The starting design is a 64-residue minibinder with three helices, set against a bacterial YdhG-like domain-containing protein.

Target sequence: MAKNENKTTENEASVEDFLNTVKDESKRADSFEVKQMMERITGHPAKMWGSSIVGFDVYHYKYNSGREGDMLKVGFSPRSTALTLYIMPGFDRYEELMSKLGKYKTGKSCLYIKKLENVDKAVLEELITESYNYMTEKYG

Starting design: QDDPAEEEEASLQRIKRAVERKTGRRLSEAEFRRLISRFFREEGPGQFPSDAKAVVEFLAKRAQ

Predicted structure:
């Protein structure tokens, strides 16, 4: 298999210890809430990926170039300016949910929110559920 | 600064410049974004954008 030199990898560091390093009390509380939501949705325990990403379940990818590796199916990272949620399929298939979600920004597979109170939590839970089910269906 | 949206955009621009260097061609923003979308459709997200070599190789082949 190709070497995984530039990749974020799953490890055994404590998720709880990491989340407790988040200084902002509101962001820390939001982080634990997202953790519980993703645990419930996926049925998998939270695991650290690299130094700052919390992930749930794993899939294997292989690019046509032959480069391959493992990645989380869904996850999040509390960052200084935003809470990042990893919605691996991207957002094109979820246009209706995104229109109801609230205040956010997006990258290709990243959802950036300032606070959970700025989004509809039921819509967010549905988005995470649909994303996770898609990843499981497509990659196992 | 820990602004993940700015970090992603910077990574995308580094990829764009690498593709332009590799192909000798200039890419418009519209063409670059179409190529990135094609990457997601054909390859999936994987470690995007951190595995920049895979992304650059894919895009360069299709940017000729």
């Amino acid at each position: 298999m190709a070497k995984n030199e530039n990749k974020t990898t799953e490890n055994e560091a404590s998720v709880e210890d990491f989340l407790n390093t988040v200084k902002d009390e509101s962001k820390r509380a939001d982080s634990f809430e997202v953790k519980q939501m993703m645990e419930r949705i996926t049925g998998h325990p939270a695991k650290m990926w690299g130094s700052s990403i919390v992930g749930f379940d794993v899939y294997h990818y292989k690019y046509n170039s032959g480069r391959e590796g493992d990645m989380l199916k869904v996850g999040f990272s509390p960052r200084s300016t935003a809470l990042t949620l990893y919605i691996m399929p991207g957002f094109d298939r979820y246009e209706e949910l995104m229109s109801k979600l609230g205040k956010y920004k997006t990258g290709k597979s990243c959802l950036y929110i300032k606070k959970l109170e700025n989004v509809d939590k039921a819509v967010l839970e549905e988005l995470i559920t649909e994303s996770y089910n898609y990843m499981t269906e497509k990659y196992g | 600064q820990d602004d993940p949206a700015e970090e992603e955009e910077a990574s995308l621009q580094r990829i764009k410049r690498a593709v332009e260097r590799k192909t000798g061609r200039r890419l418009s923003e519209a063409e670059f974004r179409r190529l990135i979308s094609r990457f997601f459709r054909e390859e999936g997200p994987g470690q995007f954008p951190s595995d920049a070599k895979a992304v650059v190789e894919f895009l360069a082949k299709r940017a000729q």

The binder's acidic N-terminus and first helix meet target R79, S80, T81 and Y112. Its second helix lies against target K108, Y63 and N64, while the following loop and third helix reach Y61, Y63 and R67. All structures and binding outcomes here are computed predictions, and none comes from an experiment.

## Trial 1: Position 39

What does F to M at position 39 do? Predicted affinity falls sharply. Binder F39, in the second helix, rests against target Y63, and the methionine variant has no reliable modelled placement. A flexible chain may be a poor substitute for contact between two aromatic rings.

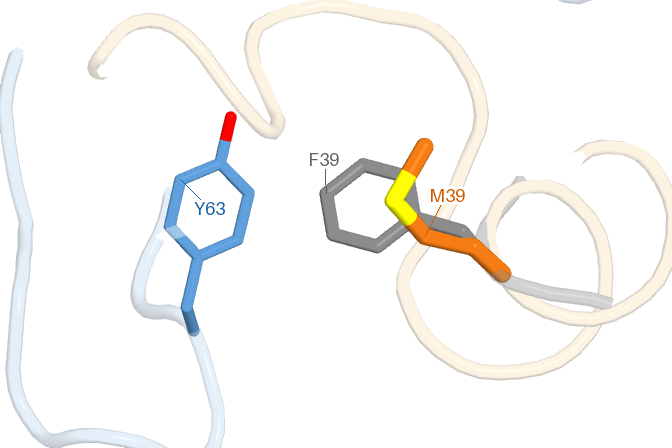
F to M at position 39 beside target Y63, with the old side chain gray, the new one orange and target residues blue. Throughout, dashed lines are the polar contacts of just the one model drawn; only those that persist from model to model count as bonds in the text.

## Trial 2: Positions 11 and 50

How do S to A at position 11 and S to D at position 50 fare together? Predicted affinity rises, and both are carried forward. Position 11, in the first helix, makes no lasting target contact either way. In the binder's loop, S50 only grazes target N6, whereas D50 lies against N6 and K7, hydrogen-bonds to the backbone of K7 and T8, and bonds through its own backbone to R67. Binder D51 also gains a hydrogen bond to target Y61. These contacts point to the aspartate, though neither substitution is tested alone.

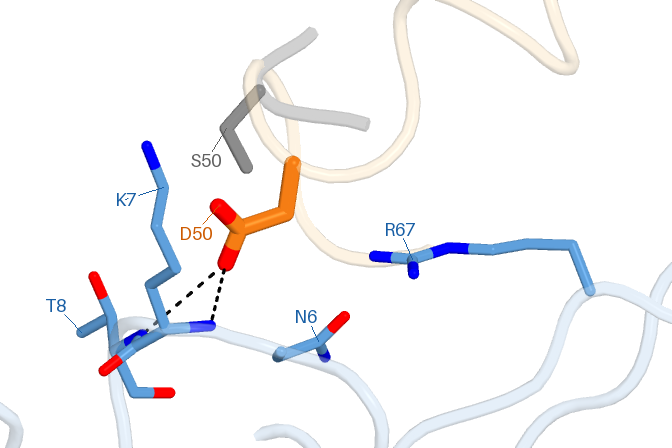
S to D at position 50, with target N6, K7, T8 and R67.

## Trial 3: Position 44

What follows from G to Y at position 44? There is a large fall in predicted affinity. This loop glycine only brushes target Y63 and Y139, and with tyrosine the binder cannot be placed with confidence. The loop may need glycine's flexibility or small size.

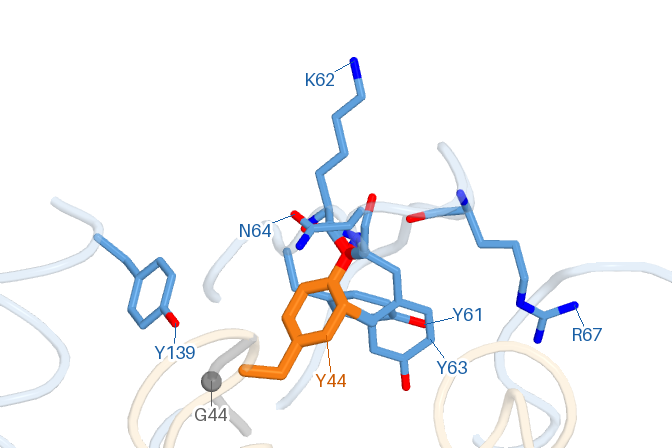
G to Y at position 44, among target residues including Y63 and Y139.

## Trial 4: Position 5

How does A to E at position 5 affect binding? Predicted affinity rises, so E5 joins the best design so far. This first-helix position keeps its contact with target Y112 and adds a salt bridge to target K105, the likely source of the gain.

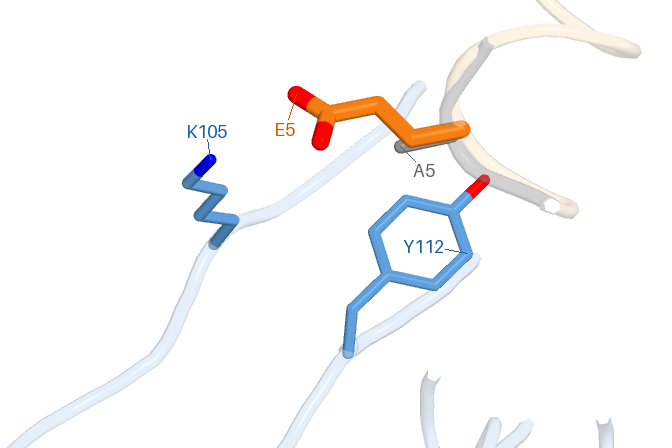
A to E at position 5, with target K105 and Y112.

## Trial 5: Position 2

What happens with D to T at position 2? Predicted affinity falls steeply. Near the binder's N-terminus, D2 forms a salt bridge with target R79 and hydrogen bonds with the backbone of S80 and T81. The threonine variant yields no dependable complex, plausibly because this anchor needs a negative charge.

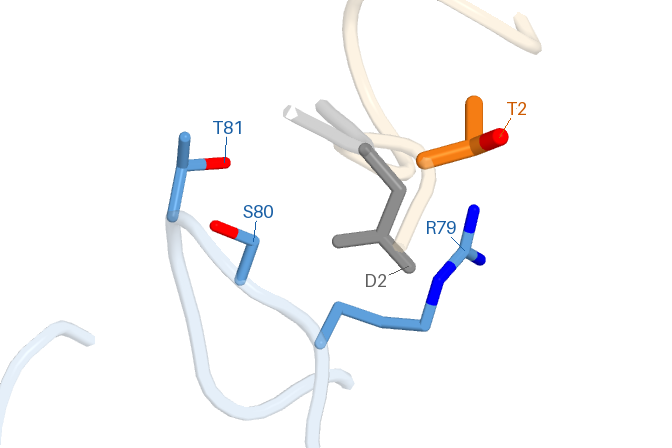
D to T at position 2, with target R79, S80 and T81.

## Trial 6: Positions 3 and 5

What comes of pairing D to M at position 3 with E to D at position 5? The pair brings a large fall in predicted affinity. Binder M3 lacks D3's hydrogen bond to target T81. Binder D5 still touches target Y112 but loses the K105 salt bridge, perhaps being too short. The bridge from binder D2 to target R79 also goes, and the blame cannot be divided between the substitutions.

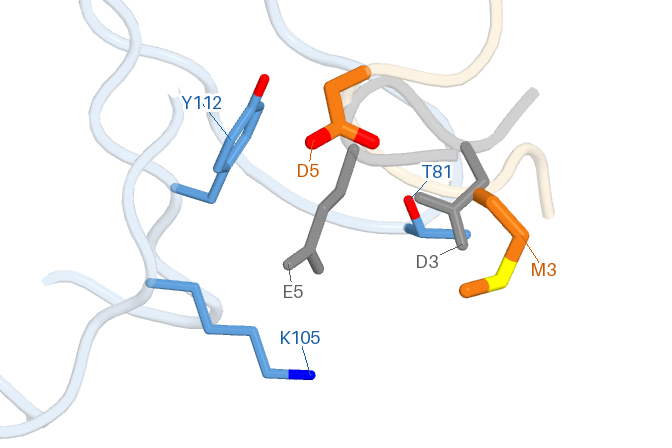
D to M at position 3 and E to D at position 5, with target T81, K105 and Y112.

## Trial 7: Position 46

Where does G to A at position 46 lead? Predicted affinity rises, and the alanine is kept. In the binder's loop, G46 makes a backbone hydrogen bond to target Y63. A46 hardly meets that tyrosine, but binder P45 takes over the bond, giving up one to target Y59. Binder Q47 gains contact with target M88, and binder D50 a bond to the backbone of target T8, while binder F40 leaves target P89 and G90. Alanine may act indirectly, by restricting the loop's shape.

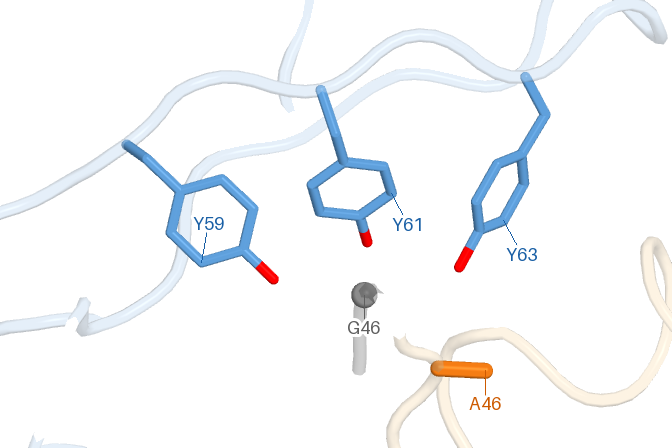
G to A at position 46, with target Y59, Y61 and Y63.

## Trial 8: Positions 39 and 40

What about F to N at position 39 with F to R at position 40? Predicted affinity falls far below that of the best design so far. The two phenylalanines lie against target Y63 and K108, respectively, and the variant has no trustworthy bound arrangement. Losing the rings and bringing a positive charge near that lysine could both contribute.

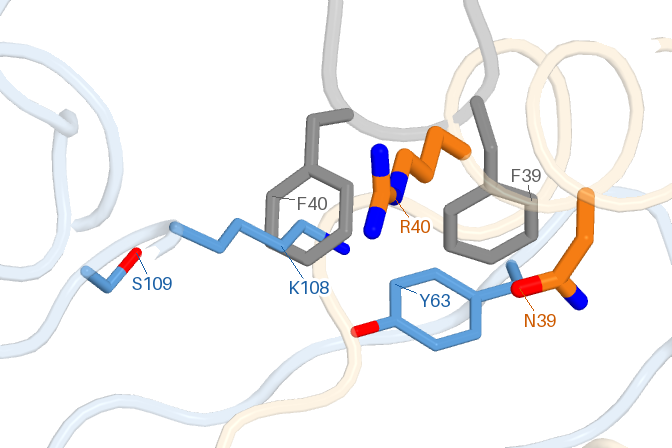
F to N at position 39 and F to R at position 40, with target Y63, K108 and S109.

## Trial 9: Position 39

How does F to Q at position 39 compare? Predicted affinity falls. Glutamine scarcely reaches target Y63, and binder E43 loses a hydrogen bond and packing with target N64. Since nonpolar methionine also fares poorly here, the aromatic ring itself seems to matter.

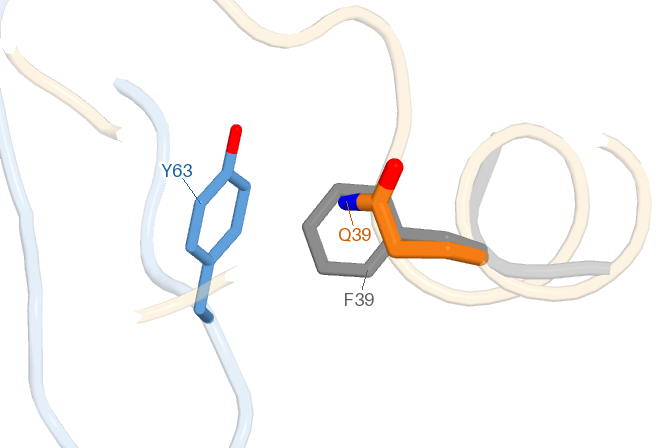
F to Q at position 39, beside target Y63.

## Trial 10: Position 2

What is the effect of D to H at position 2? A steep fall in predicted affinity follows. Histidine is bulkier and lacks the negative charge that pairs with target R79, and no convincing complex emerges. As with threonine, the lost charge is a likely cause.

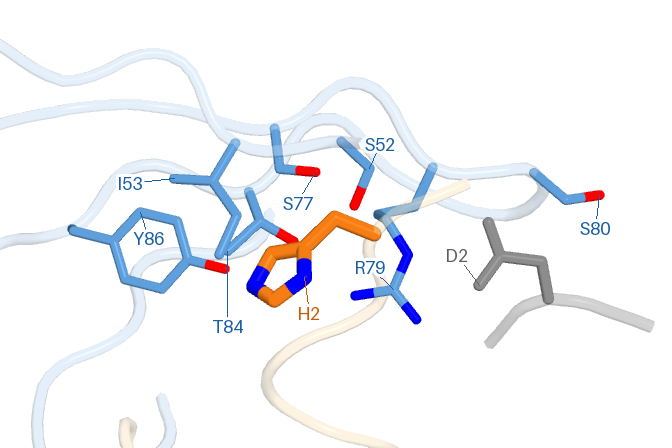
D to H at position 2, among target residues including R79 and S80.

## Trial 11: Positions 3 and 43

What do D to Y at position 3 and E to H at position 43 do together? Predicted affinity falls heavily. Binder D3 hydrogen-bonds to target T81, and binder E43, in the second helix, to target N64. With rings replacing both acids, the binder's placement becomes uncertain, and either change could be responsible.

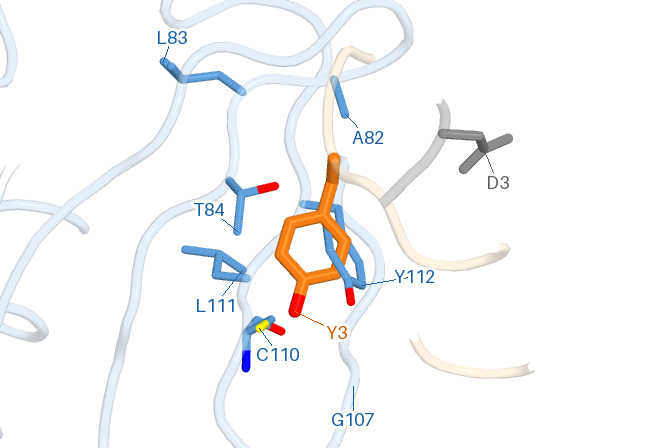
D to Y at position 3, among target residues including A82, T84 and Y112.

## Trial 12: Position 50

How does the design respond to D to Y at position 50? Its predicted affinity falls a long way. Aspartate's hydrogen bonds to target K7, T8 and R67 disappear, and tyrosine merely skims target K108. A small carboxylate probably fits against the target's backbone here in a way a large ring cannot.

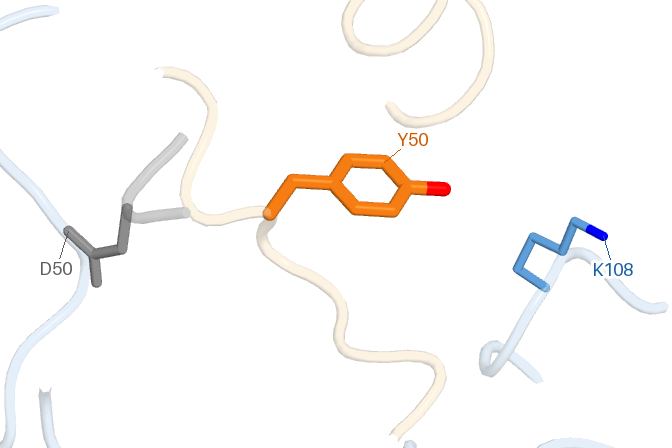
D to Y at position 50, with target K108.

## Trial 13: Positions 5 and 54

What results from E to K at position 5 plus A to I at position 54? Predicted affinity falls greatly, and no reliable binding mode is found. Lysine puts a positive charge where binder E5 pairs with target K105. In the third helix, isoleucine adds bulk where alanine sits against target Y63 and R67. Repulsion and crowding are both plausible, but this trial cannot separate them.

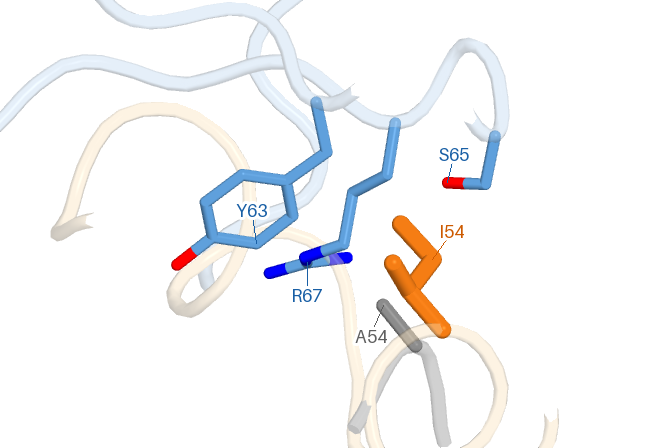
A to I at position 54, with target Y63, S65 and R67.

## Trial 14: Position 3

What does D to T at position 3 change? Predicted affinity falls by a wide margin. Threonine loses the hydrogen bond to target T81, and neighboring binder D2 loses its salt bridge to target R79. The variant containing M3 shows both losses too, suggesting that D3 helps position the N-terminus.

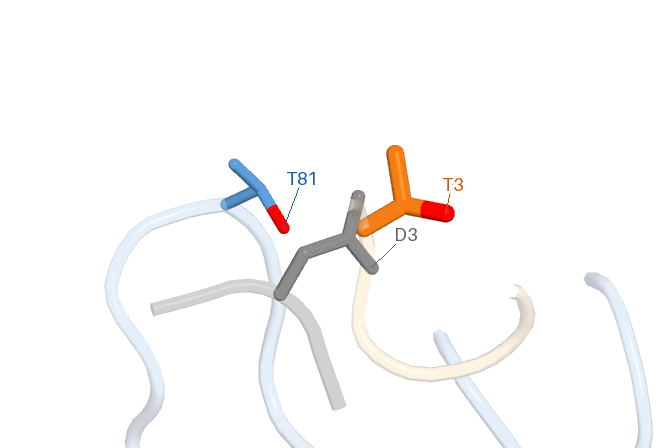
D to T at position 3, beside target T81.

## Trial 15: Position 43

How does E to W at position 43 turn out? The fall in predicted affinity is large. Glutamate lies against target Y63 and hydrogen-bonds to both the side chain and backbone of N64. The tryptophan variant cannot be placed reliably, perhaps because its ring cannot accept those bonds.

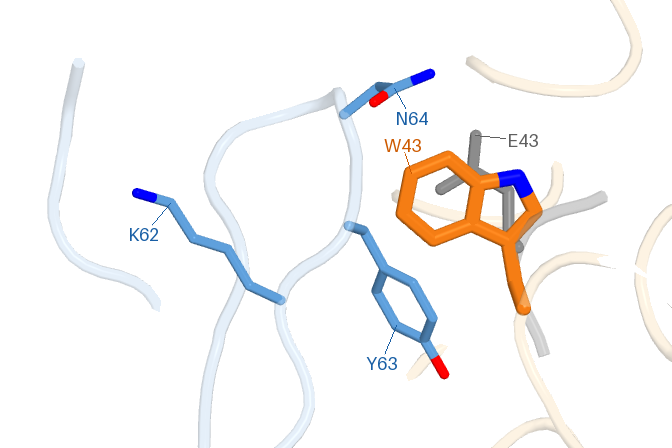
E to W at position 43, with target K62, Y63 and N64.

## Trial 16: Position 5

What happens with E to V at position 5? Predicted affinity falls sharply. Valine keeps neither the salt bridge to target K105 nor steady contact with target Y112, and the binder shifts on the target. The variants tried here together suggest that both reach and negative charge count.

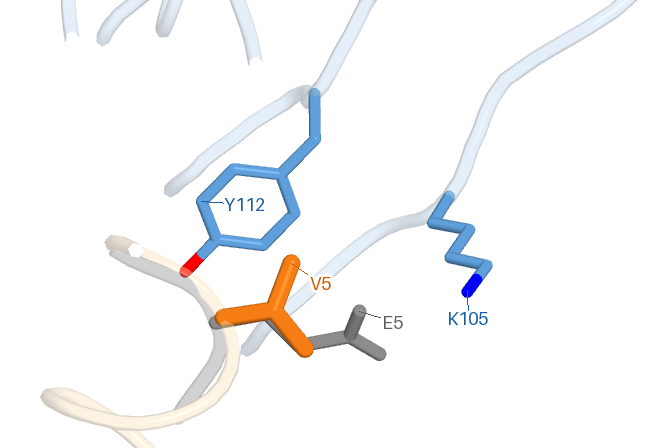
E to V at position 5, with target K105 and Y112.

## Trial 17: Position 43

Where does E to Y at position 43 leave the design? Predicted affinity falls steeply, and the modelled complex is uncertain. Like tryptophan and histidine, tyrosine lacks the carboxylate that appears to suit hydrogen bonding with target N64.

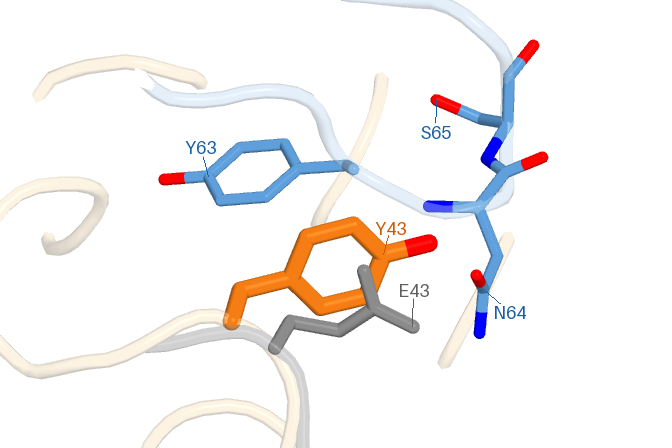
E to Y at position 43, with target Y63, N64 and S65.

## Trial 18: Positions 39 and 50

How do F to M at position 39 and D to L at position 50 combine? They produce a large fall in predicted affinity, with no dependable placement. Methionine removes the ring beside target Y63, and leucine's side chain cannot hydrogen-bond to target K7 or T8. Methionine alone is already damaging in the starting design, so leucine's share is unknown.

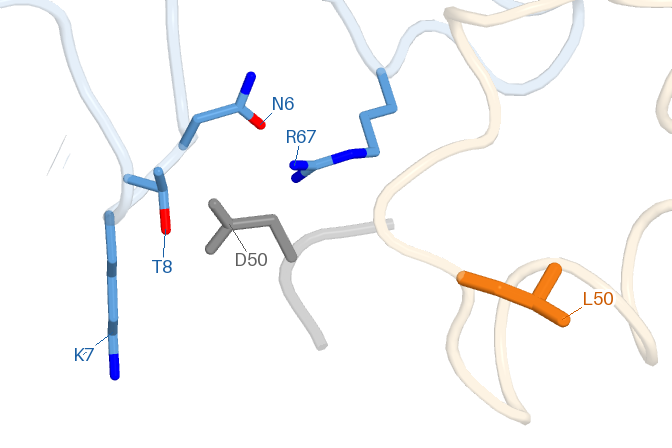
D to L at position 50, with target N6, K7, T8 and R67.

## What the target wants

The best design overall comes from trial 7: QDDPEEEEEAALQRIKRAVERKTGRRLSEAEFRRLISRFFREEGPAQFPDDAKAVVEFLAKRAQ

It carries A to E at position 5, S to A at position 11, G to A at position 46 and S to D at position 50. Its predicted affinity is far above the starting design's, and its interface is modelled with confidence.

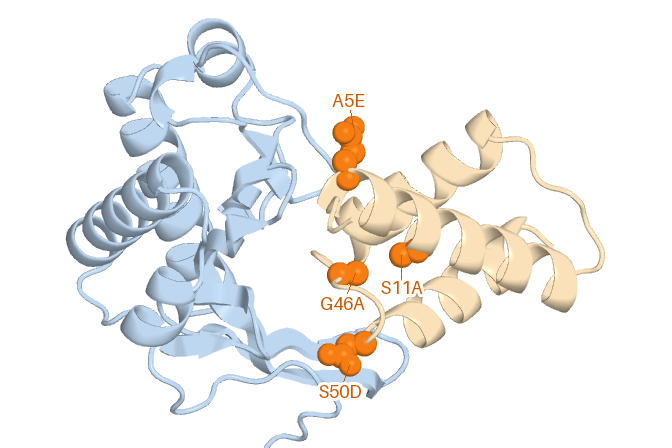
The final complex, with the target pale blue, the binder pale orange and side chains that differ from the start as orange spheres.

The predictions favor an acidic N-terminal region on the binder: D2 for target R79, D3 for target T81, and E5, long enough to reach target K105. In the second helix they favor aromatic F39 against target Y63 and E43 bonding to target N64. Binder F40 stays against target K108, though it is never changed alone. In the binder's loop they favor G44, A46 and D50, the last meeting the backbone of target K7 and T8.

The changes to avoid, by these predictions, are removing those acids, shortening the glutamate at position 5, giving up the ring at position 39, and putting bulky rings at positions 43, 44 or 50. The case against shortening E5, like that against enlarging binder A54, rests only on a paired substitution.